The target is a cupin domain-containing protein.

Target sequence: MPDYAIVNLLAIDDAVGGRIPGLEGRFSRKHLGSRELGISRFTYAPNVRNPGGHSHREQEEAYVVVGGSGRVRLDDEIHDVRQWDVIRVAPEVVRAFEAGPDGLDLIAVGGHKPEGGDGVPSNSPWPDAR

Starting antibody Fv, numbered sequentially along each chain: VH: QVQLQESGPGLVKPSETLSLTCTVSGFPISISLLHWVRQAPGKGLEWLGVISGSGDTSYNTPFTSRLTISVDTSKNQFSLKLSSVTAADTAVYYCARSGNMAFAHWGQGTLVTVSS VL: EIVLTQSPDFQSVTPKEKVTITCRASQSIYYFLHWYQQKPDQSPKLLIKHASTLESGIPSRFSGSGSGTDFTLTINSLEAEDAATYYCQQSYSYPYTFGQGTKLEIK

In silico complex, binder last:
Amino acid sequence: MPDYAIVNLLAIDDAVGGRIPGLEGRFSRKHLGSRELGISRFTYAPNVRNPGGHSHREQEEAYVVVGGSGRVRLDDEIHDVRQWDVIRVAPEVVRAFEAGPDGLDLIAVGGHKPEGGDGVPSNSPWPDAR
Amino acid sequence: QVQLQESGPGLVKPSETLSLTCTVSGFPISISLLHWVRQAPGKGLEWLGVISGSGDTSYNTPFTSRLTISVDTSKNQFSLKLSSVTAADTAVYYCARSGNMAFAHWGQGTLVTVSS
Amino acid sequence: EIVLTQSPDFQSVTPKEKVTITCRASQSIYYFLHWYQQKPDQSPKLLIKHASTLESGIPSRFSGSGSGTDFTLTINSLEAEDAATYYCQQSYSYPYTFGQGTKLEIK
């Protein structure tokens, strides 16, 4: 493996592939050949939300709001977020995002990713029926 | 110290509206998810619904037409109204706050009896 | 709606014995399963969260295990104060649901 790598996240294809309309996700871990860090960009069109939440078995994550604003559900709390907020999330905490009227642009940073995947879905991030 | 306390009438006539308030302290209601749970005498626990500090709700299916949960963040209170009650609605009513997705904090409960 | 089925409904037990209570979910709920103890005329008390994490202040004789659809609460050496009704509850999906309860009595 090279000692360093440089990748432009805008040059990486969207991996969400229309499964959640208005949400794109670009994942750089493989492109960087990174062992210990995952860095991804998530872009939400206005008012788009994650329909379900998720947690992780092992991976701590952090999110940086680089554009727009919105809300995040963290287990049993819902917080407003705005540009340059940093949100650190312990693995077991269920998280889900919702974009405000101007959209939401996130950088996500993950830690070590175990073999066989790390995500655990949750089907109840938002009390309203959207 | 997180505390929740239910209050309201202990006796309600059939066909009327059951109305309860939960007063909370020790946490910011505006960002929290808050729940109502009930227990008929000698029976198990039944989840009624949840409200966010912004007023968004989810109700258990049997109650969608009769149940209203509301929140008043300025008073640190949230409330329950259950319309058209019958004897089957006689229960101890609990308010609860979830933490780590579980009900870590409960009120002491208040018995509401539906009787003529 | 996710149905949680507990076994047994009732159990009469001797102090110092190991007690096992099971909870089965009608579909996978991963680890979003919690256990509560309720004594007569009291509010439920959280014992175990996320299937296996002991809540602060709960005696170590209580433990939980399982994931997916099959979960177990264990009391490793029963004490007289453990006479109560025990409930499992899932937070995977709204509506949240409880098991029907398991009543433990001391012989």

All structures and binding changes described here are computed predictions, not experimental observations.

## Heavy Met101→Leu

With heavy Met101→Leu introduced, predicted affinity holds steady, and the starting design remains the incumbent, the best so far. In CDR-H3, methionine rests against target Asp75 and Val94 while its backbone hydrogen-bonds to target Asp76. Leucine preserves these contacts, with small shifts elsewhere, so another aliphatic side chain appears to serve equally well.

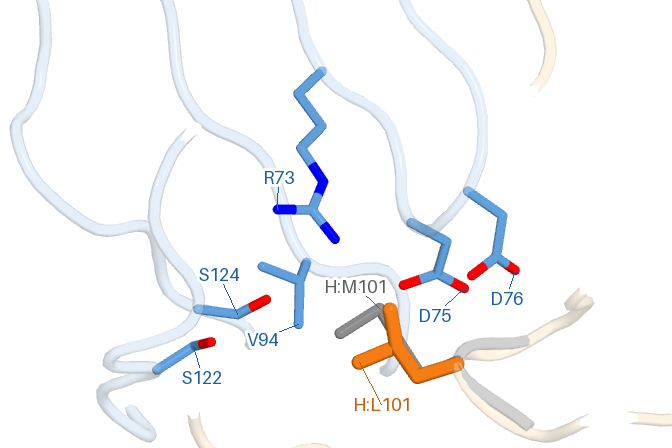
Heavy Met101→Leu near target Asp75, Asp76 and Val94, with the old side chain gray, the new one orange and target residues blue. Here and below, any dashes link polar atoms that lie close in one sampled model; the text counts only contacts that most of the models share.

## Heavy Asp56→Tyr

The modelled interface for heavy Asp56→Tyr is likely worse than the incumbent's, so aspartate stays. This CDR-H2 residue lies against target Asp128, placing like charges together. Tyrosine removes that pairing and touches target Pro127 instead. Trading the charge for an aromatic contact apparently costs more than it returns.

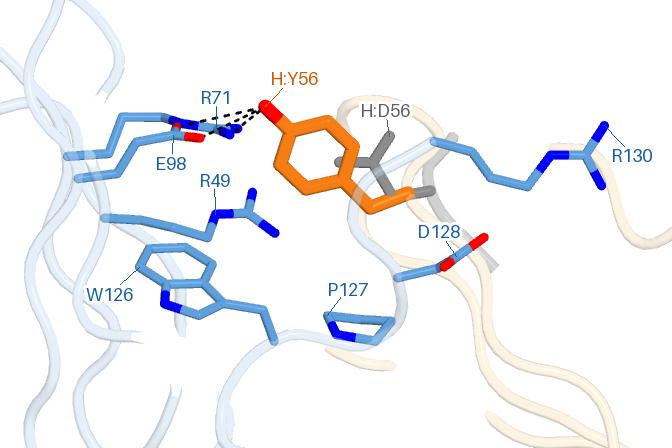
Heavy Asp56→Tyr near target Arg49, Arg71, Pro127 and Asp128.

## Heavy Met101→Lys

Against the incumbent, heavy Met101→Lys is predicted to be equivalent, and it is not kept. The antibody, however, docks differently. In place of methionine's contacts with target Asp75, Asp76 and Val94, lysine forms a salt bridge with target Asp14, touches target Glu24 and hydrogen-bonds to the target backbone at Gly17 and Leu23. The tie therefore does not show that the original site accepts a charge.

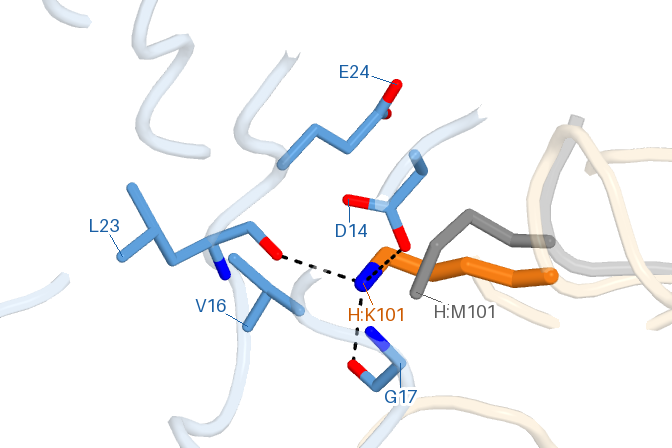
Heavy Met101→Lys near target Asp14, Gly17, Leu23 and Glu24, with the old binder laid onto the new pose.

## Heavy Met101→His

The heavy Met101→His mutant is predicted to underperform the incumbent by a wide margin and is dropped. No reliable binding arrangement emerges, so its contacts cannot be described. A rigid, polar ring may fit poorly beside target Val94, where both methionine and leucine settle.

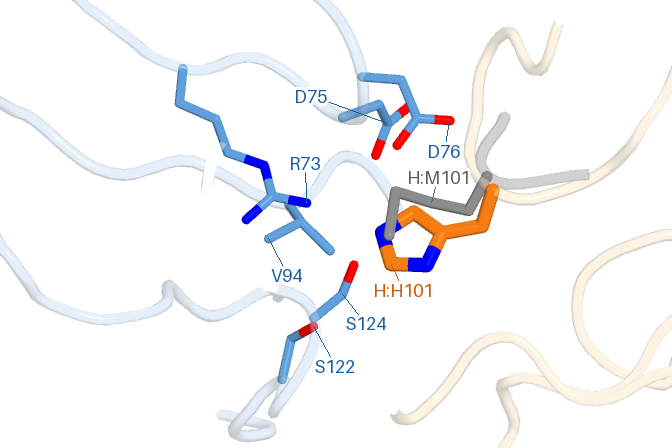
Heavy Met101→His with target Asp75, Asp76 and Val94.

## Heavy Asp56→Glu

Heavy Asp56→Glu moves predicted binding upward, and this mutant becomes the incumbent. Like aspartate, glutamate lies against the negatively charged target Asp128, but it also forms a salt bridge with target Arg71. Its extra methylene probably gives the carboxylate the necessary reach. An acid beside another acid can thus be worth keeping when a basic partner is also nearby.

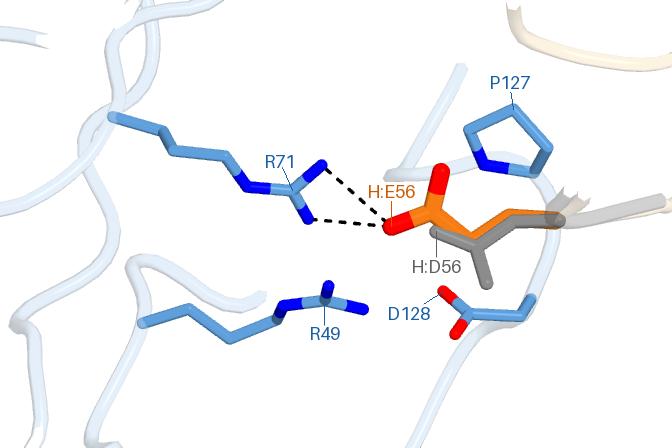
Heavy Asp56→Glu among target Arg49, Arg71, Pro127 and Asp128.

## Light Phe32→Tyr

With light Phe32→Tyr introduced, predicted affinity rises, and the mutation joins heavy Glu56 in the incumbent. In CDR-L1, phenylalanine lies against target Val94, Val120 and Ser122. Tyrosine retains this packing and extends it to target Pro121. It also gains hydrogen bonds to target Ser55 and to the target backbone at Val120 and Pro121. The benefit plausibly comes from a hydroxyl that finds polar partners while the ring keeps its place.

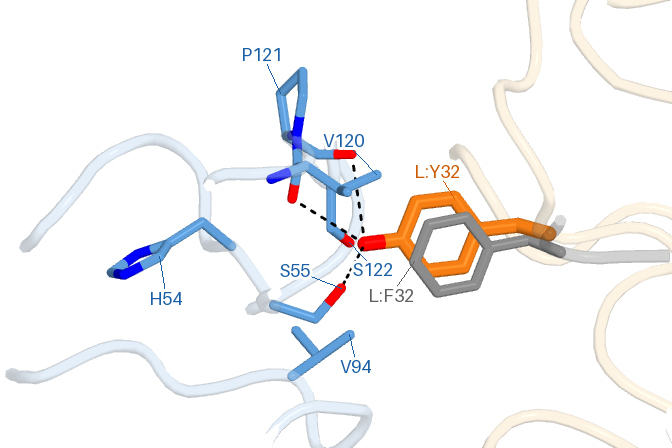
Light Phe32→Tyr beside target Ser55, Val94, Val120, Pro121 and Ser122.

## Light Ser93→Asn

The computed interface for light Ser93→Asn is likely far worse than the incumbent's, so serine stays. This CDR-L3 serine touches and hydrogen-bonds to target Asn123, whereas the mutant cannot be placed on the target with confidence. The longer amide may be hard to accommodate, but the contacts do not explain so large a loss.

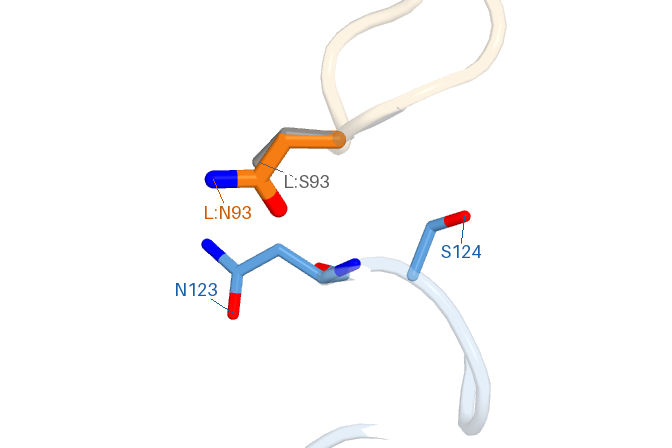
Light Ser93→Asn near target Asn123 and Ser124, with the mutant laid onto the earlier pose.

## Heavy Ser98→Thr

Compared with the incumbent, heavy Ser98→Thr is predicted to bind more strongly, and it is carried forward. At this CDR-H3 position, both residues touch and hydrogen-bond to target Asp76, and the mutant actually loses the bond from the heavy Gly99 backbone to that aspartate. The contacts alone do not account for the gain. Threonine's added methyl may fill space or restrict the loop while leaving the hydroxyl available.

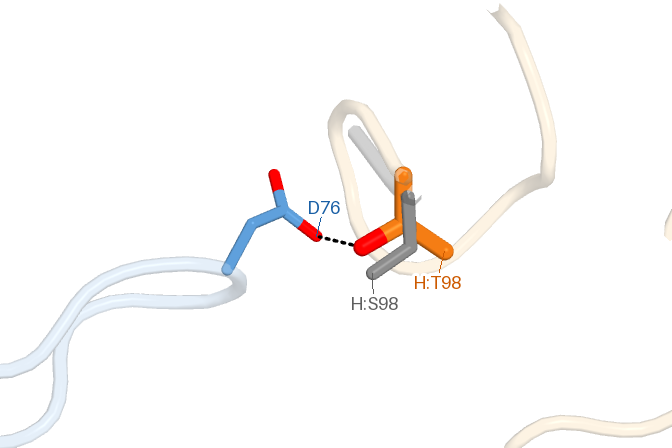
Heavy Ser98→Thr beside target Asp76.

## Heavy Glu56→Leu

The heavy Glu56→Leu mutant falls far short of the incumbent in predicted binding and is discarded. In the incumbent, glutamate now forms salt bridges with both target Arg49 and Arg71. Leucine cannot make either, and no dependable complex is found. Together with the earlier tyrosine mutation, this suggests that the position needs negative charge more than hydrophobic bulk, despite the nearby target Asp128.

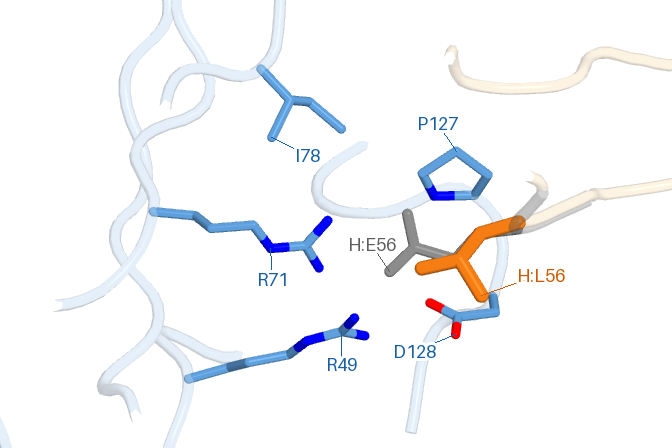
Heavy Glu56→Leu near target Arg49, Arg71 and Asp128, with the mutant superimposed on the earlier pose.

## Light Ser93→Val

Light Ser93→Val moves predicted binding in neither direction, and the incumbent stands. Valine still touches target Asn123 but gives up serine's hydrogen bond to its backbone. Meanwhile, light Tyr92 gains a hydrogen bond to target Asn123, heavy Ile31 loses contact with target His79, and heavy Met101 loses contact with target Val94. These shifts may offset one another. Since valine is tolerated and asparagine is not, compactness seems to matter more here than polarity.

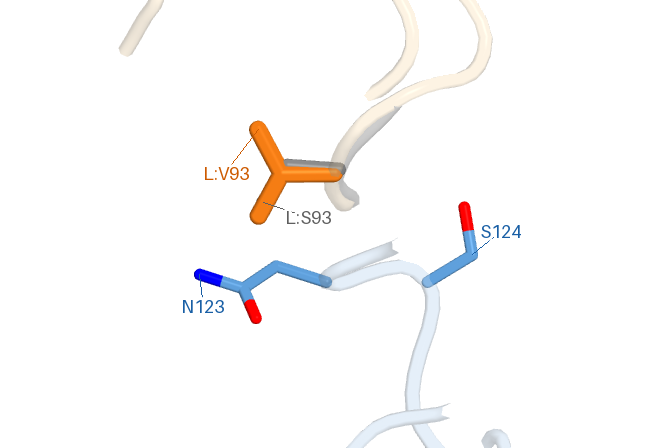
Light Ser93→Val beside target Asn123 and Ser124.

## Heavy Gly99→Ala

With heavy Gly99→Ala in place, expected affinity is essentially unchanged, and glycine is retained. Either residue only grazes target Asp76. CDR-H3 appears to have room for a methyl group here, but the group finds no new partner.

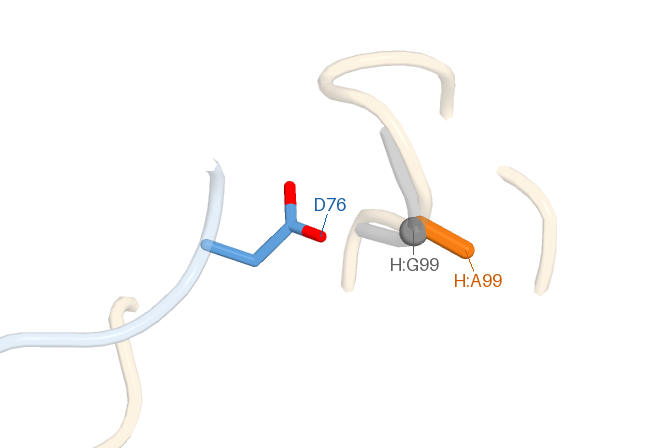
Heavy Gly99→Ala near target Asp76.

## Heavy Thr98→Val

The predicted interface for heavy Thr98→Val is likely poorer than the incumbent's, so threonine stays. Valine has nearly the same shape but carries a methyl in place of the hydroxyl. It remains against target Asp76 without hydrogen-bonding to it, and the heavy Asn100 backbone also loses its bond to that aspartate. This close comparison suggests that branching alone is insufficient and that the target carboxylate needs a donor.

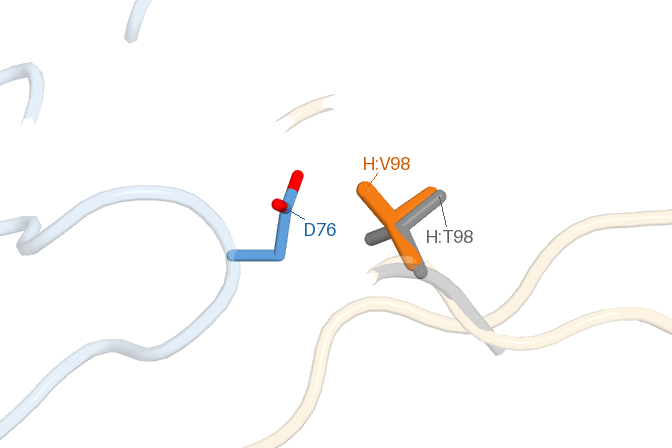
Heavy Thr98→Val beside target Asp76.

## Heavy Met101→Tyr

Relative to the incumbent, heavy Met101→Tyr is predicted to bind far more weakly and is not adopted. Methionine fits against target Asp75 and Val94, whereas the mutant has no trustworthy docking geometry. Histidine fares similarly, which points to ring shape as a likely difficulty. Of the residues tried, only methionine and leucine clearly support the original arrangement.

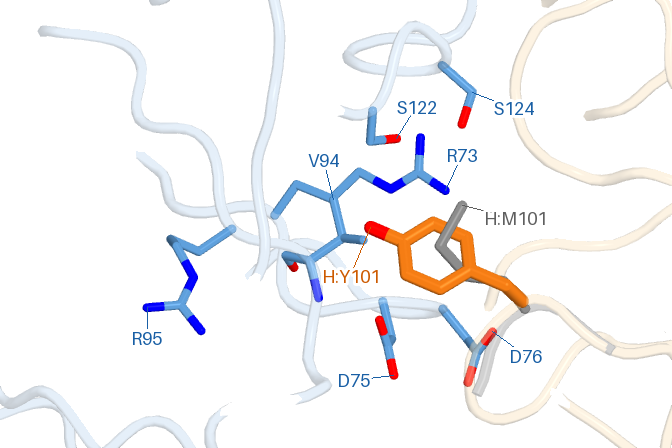
Heavy Met101→Tyr near target Asp75, Asp76 and Val94, with the mutant laid onto the earlier pose.

## Heavy Leu33→Arg

The heavy Leu33→Arg mutant is computed to underperform the incumbent severely, and leucine remains. This CDR-H1 leucine nestles against target Arg73, Asp76 and Pro127, and its backbone pairs with that of target Asp76. With arginine, the antibody's placement becomes uncertain. Although an aspartate is close, a long cationic side chain may crowd the site and repel target Arg73.

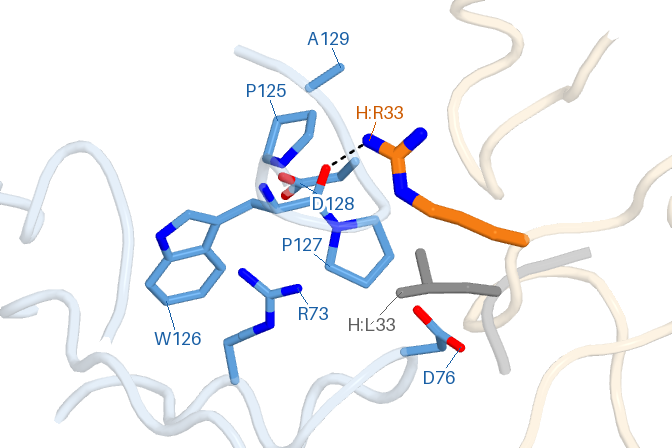
Heavy Leu33→Arg near target Arg73, Asp76 and Pro127, with the mutant superimposed on the earlier pose.

## What the target asks of a binder

The best design overall carries heavy Asp56→Glu/heavy Ser98→Thr/light Phe32→Tyr. It has a confidently modelled interface and is predicted to bind far better than the starting antibody.

Final sequence: VH: QVQLQESGPGLVKPSETLSLTCTVSGFPISISLLHWVRQAPGKGLEWLGVISGSGETSYNTPFTSRLTISVDTSKNQFSLKLSSVTAADTAVYYCARTGNMAFAHWGQGTLVTVSS VL: EIVLTQSPDFQSVTPKEKVTITCRASQSIYYYLHWYQQKPDQSPKLLIKHASTLESGIPSRFSGSGSGTDFTLTINSLEAEDAATYYCQQSYSYPYTFGQGTKLEIK

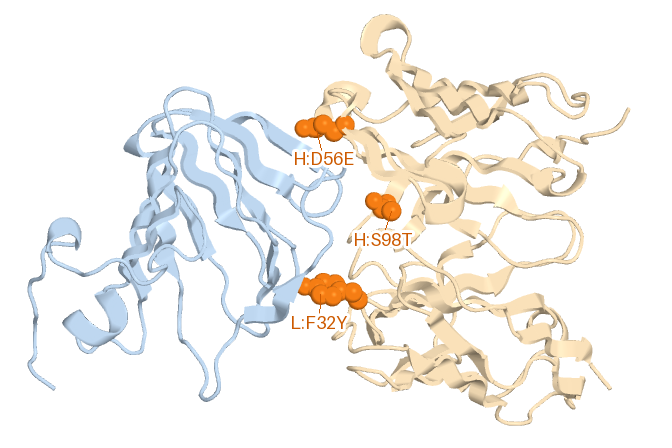
The whole final complex, with the target pale blue, the binder pale orange and the mutated side chains as orange spheres.

The predictions favor polar groups that reach specific partners. Heavy position 56 is best served by an acid long enough to meet target Arg49 and Arg71. Heavy position 98 prefers threonine, which offers a hydroxyl to target Asp76. Light position 32 prefers tyrosine, which combines packing against target Val94 and Val120 with hydrogen bonds to target Ser55 and the nearby backbone.

Around these, the predictions favor aliphatic or compact residues: methionine or leucine at heavy 101, leucine at heavy 33, serine or valine at light 93, and glycine or alanine at heavy 99. The modelled interface also rests on positions not tested here. Heavy Arg97 forms a salt bridge with target Glu77, heavy Ile31 pairs backbones with target Ile78, and light Tyr30, Tyr31, Tyr92 and Tyr94 line the target segment from Val120 to Pro127.

The predictions disfavor rings at heavy 101, uncharged bulk at heavy 56, loss of the hydroxyl at heavy 98, arginine at heavy 33 and asparagine at light 93. Lysine at heavy 101 also calls for caution, because its unchanged predicted affinity conceals a different way of binding.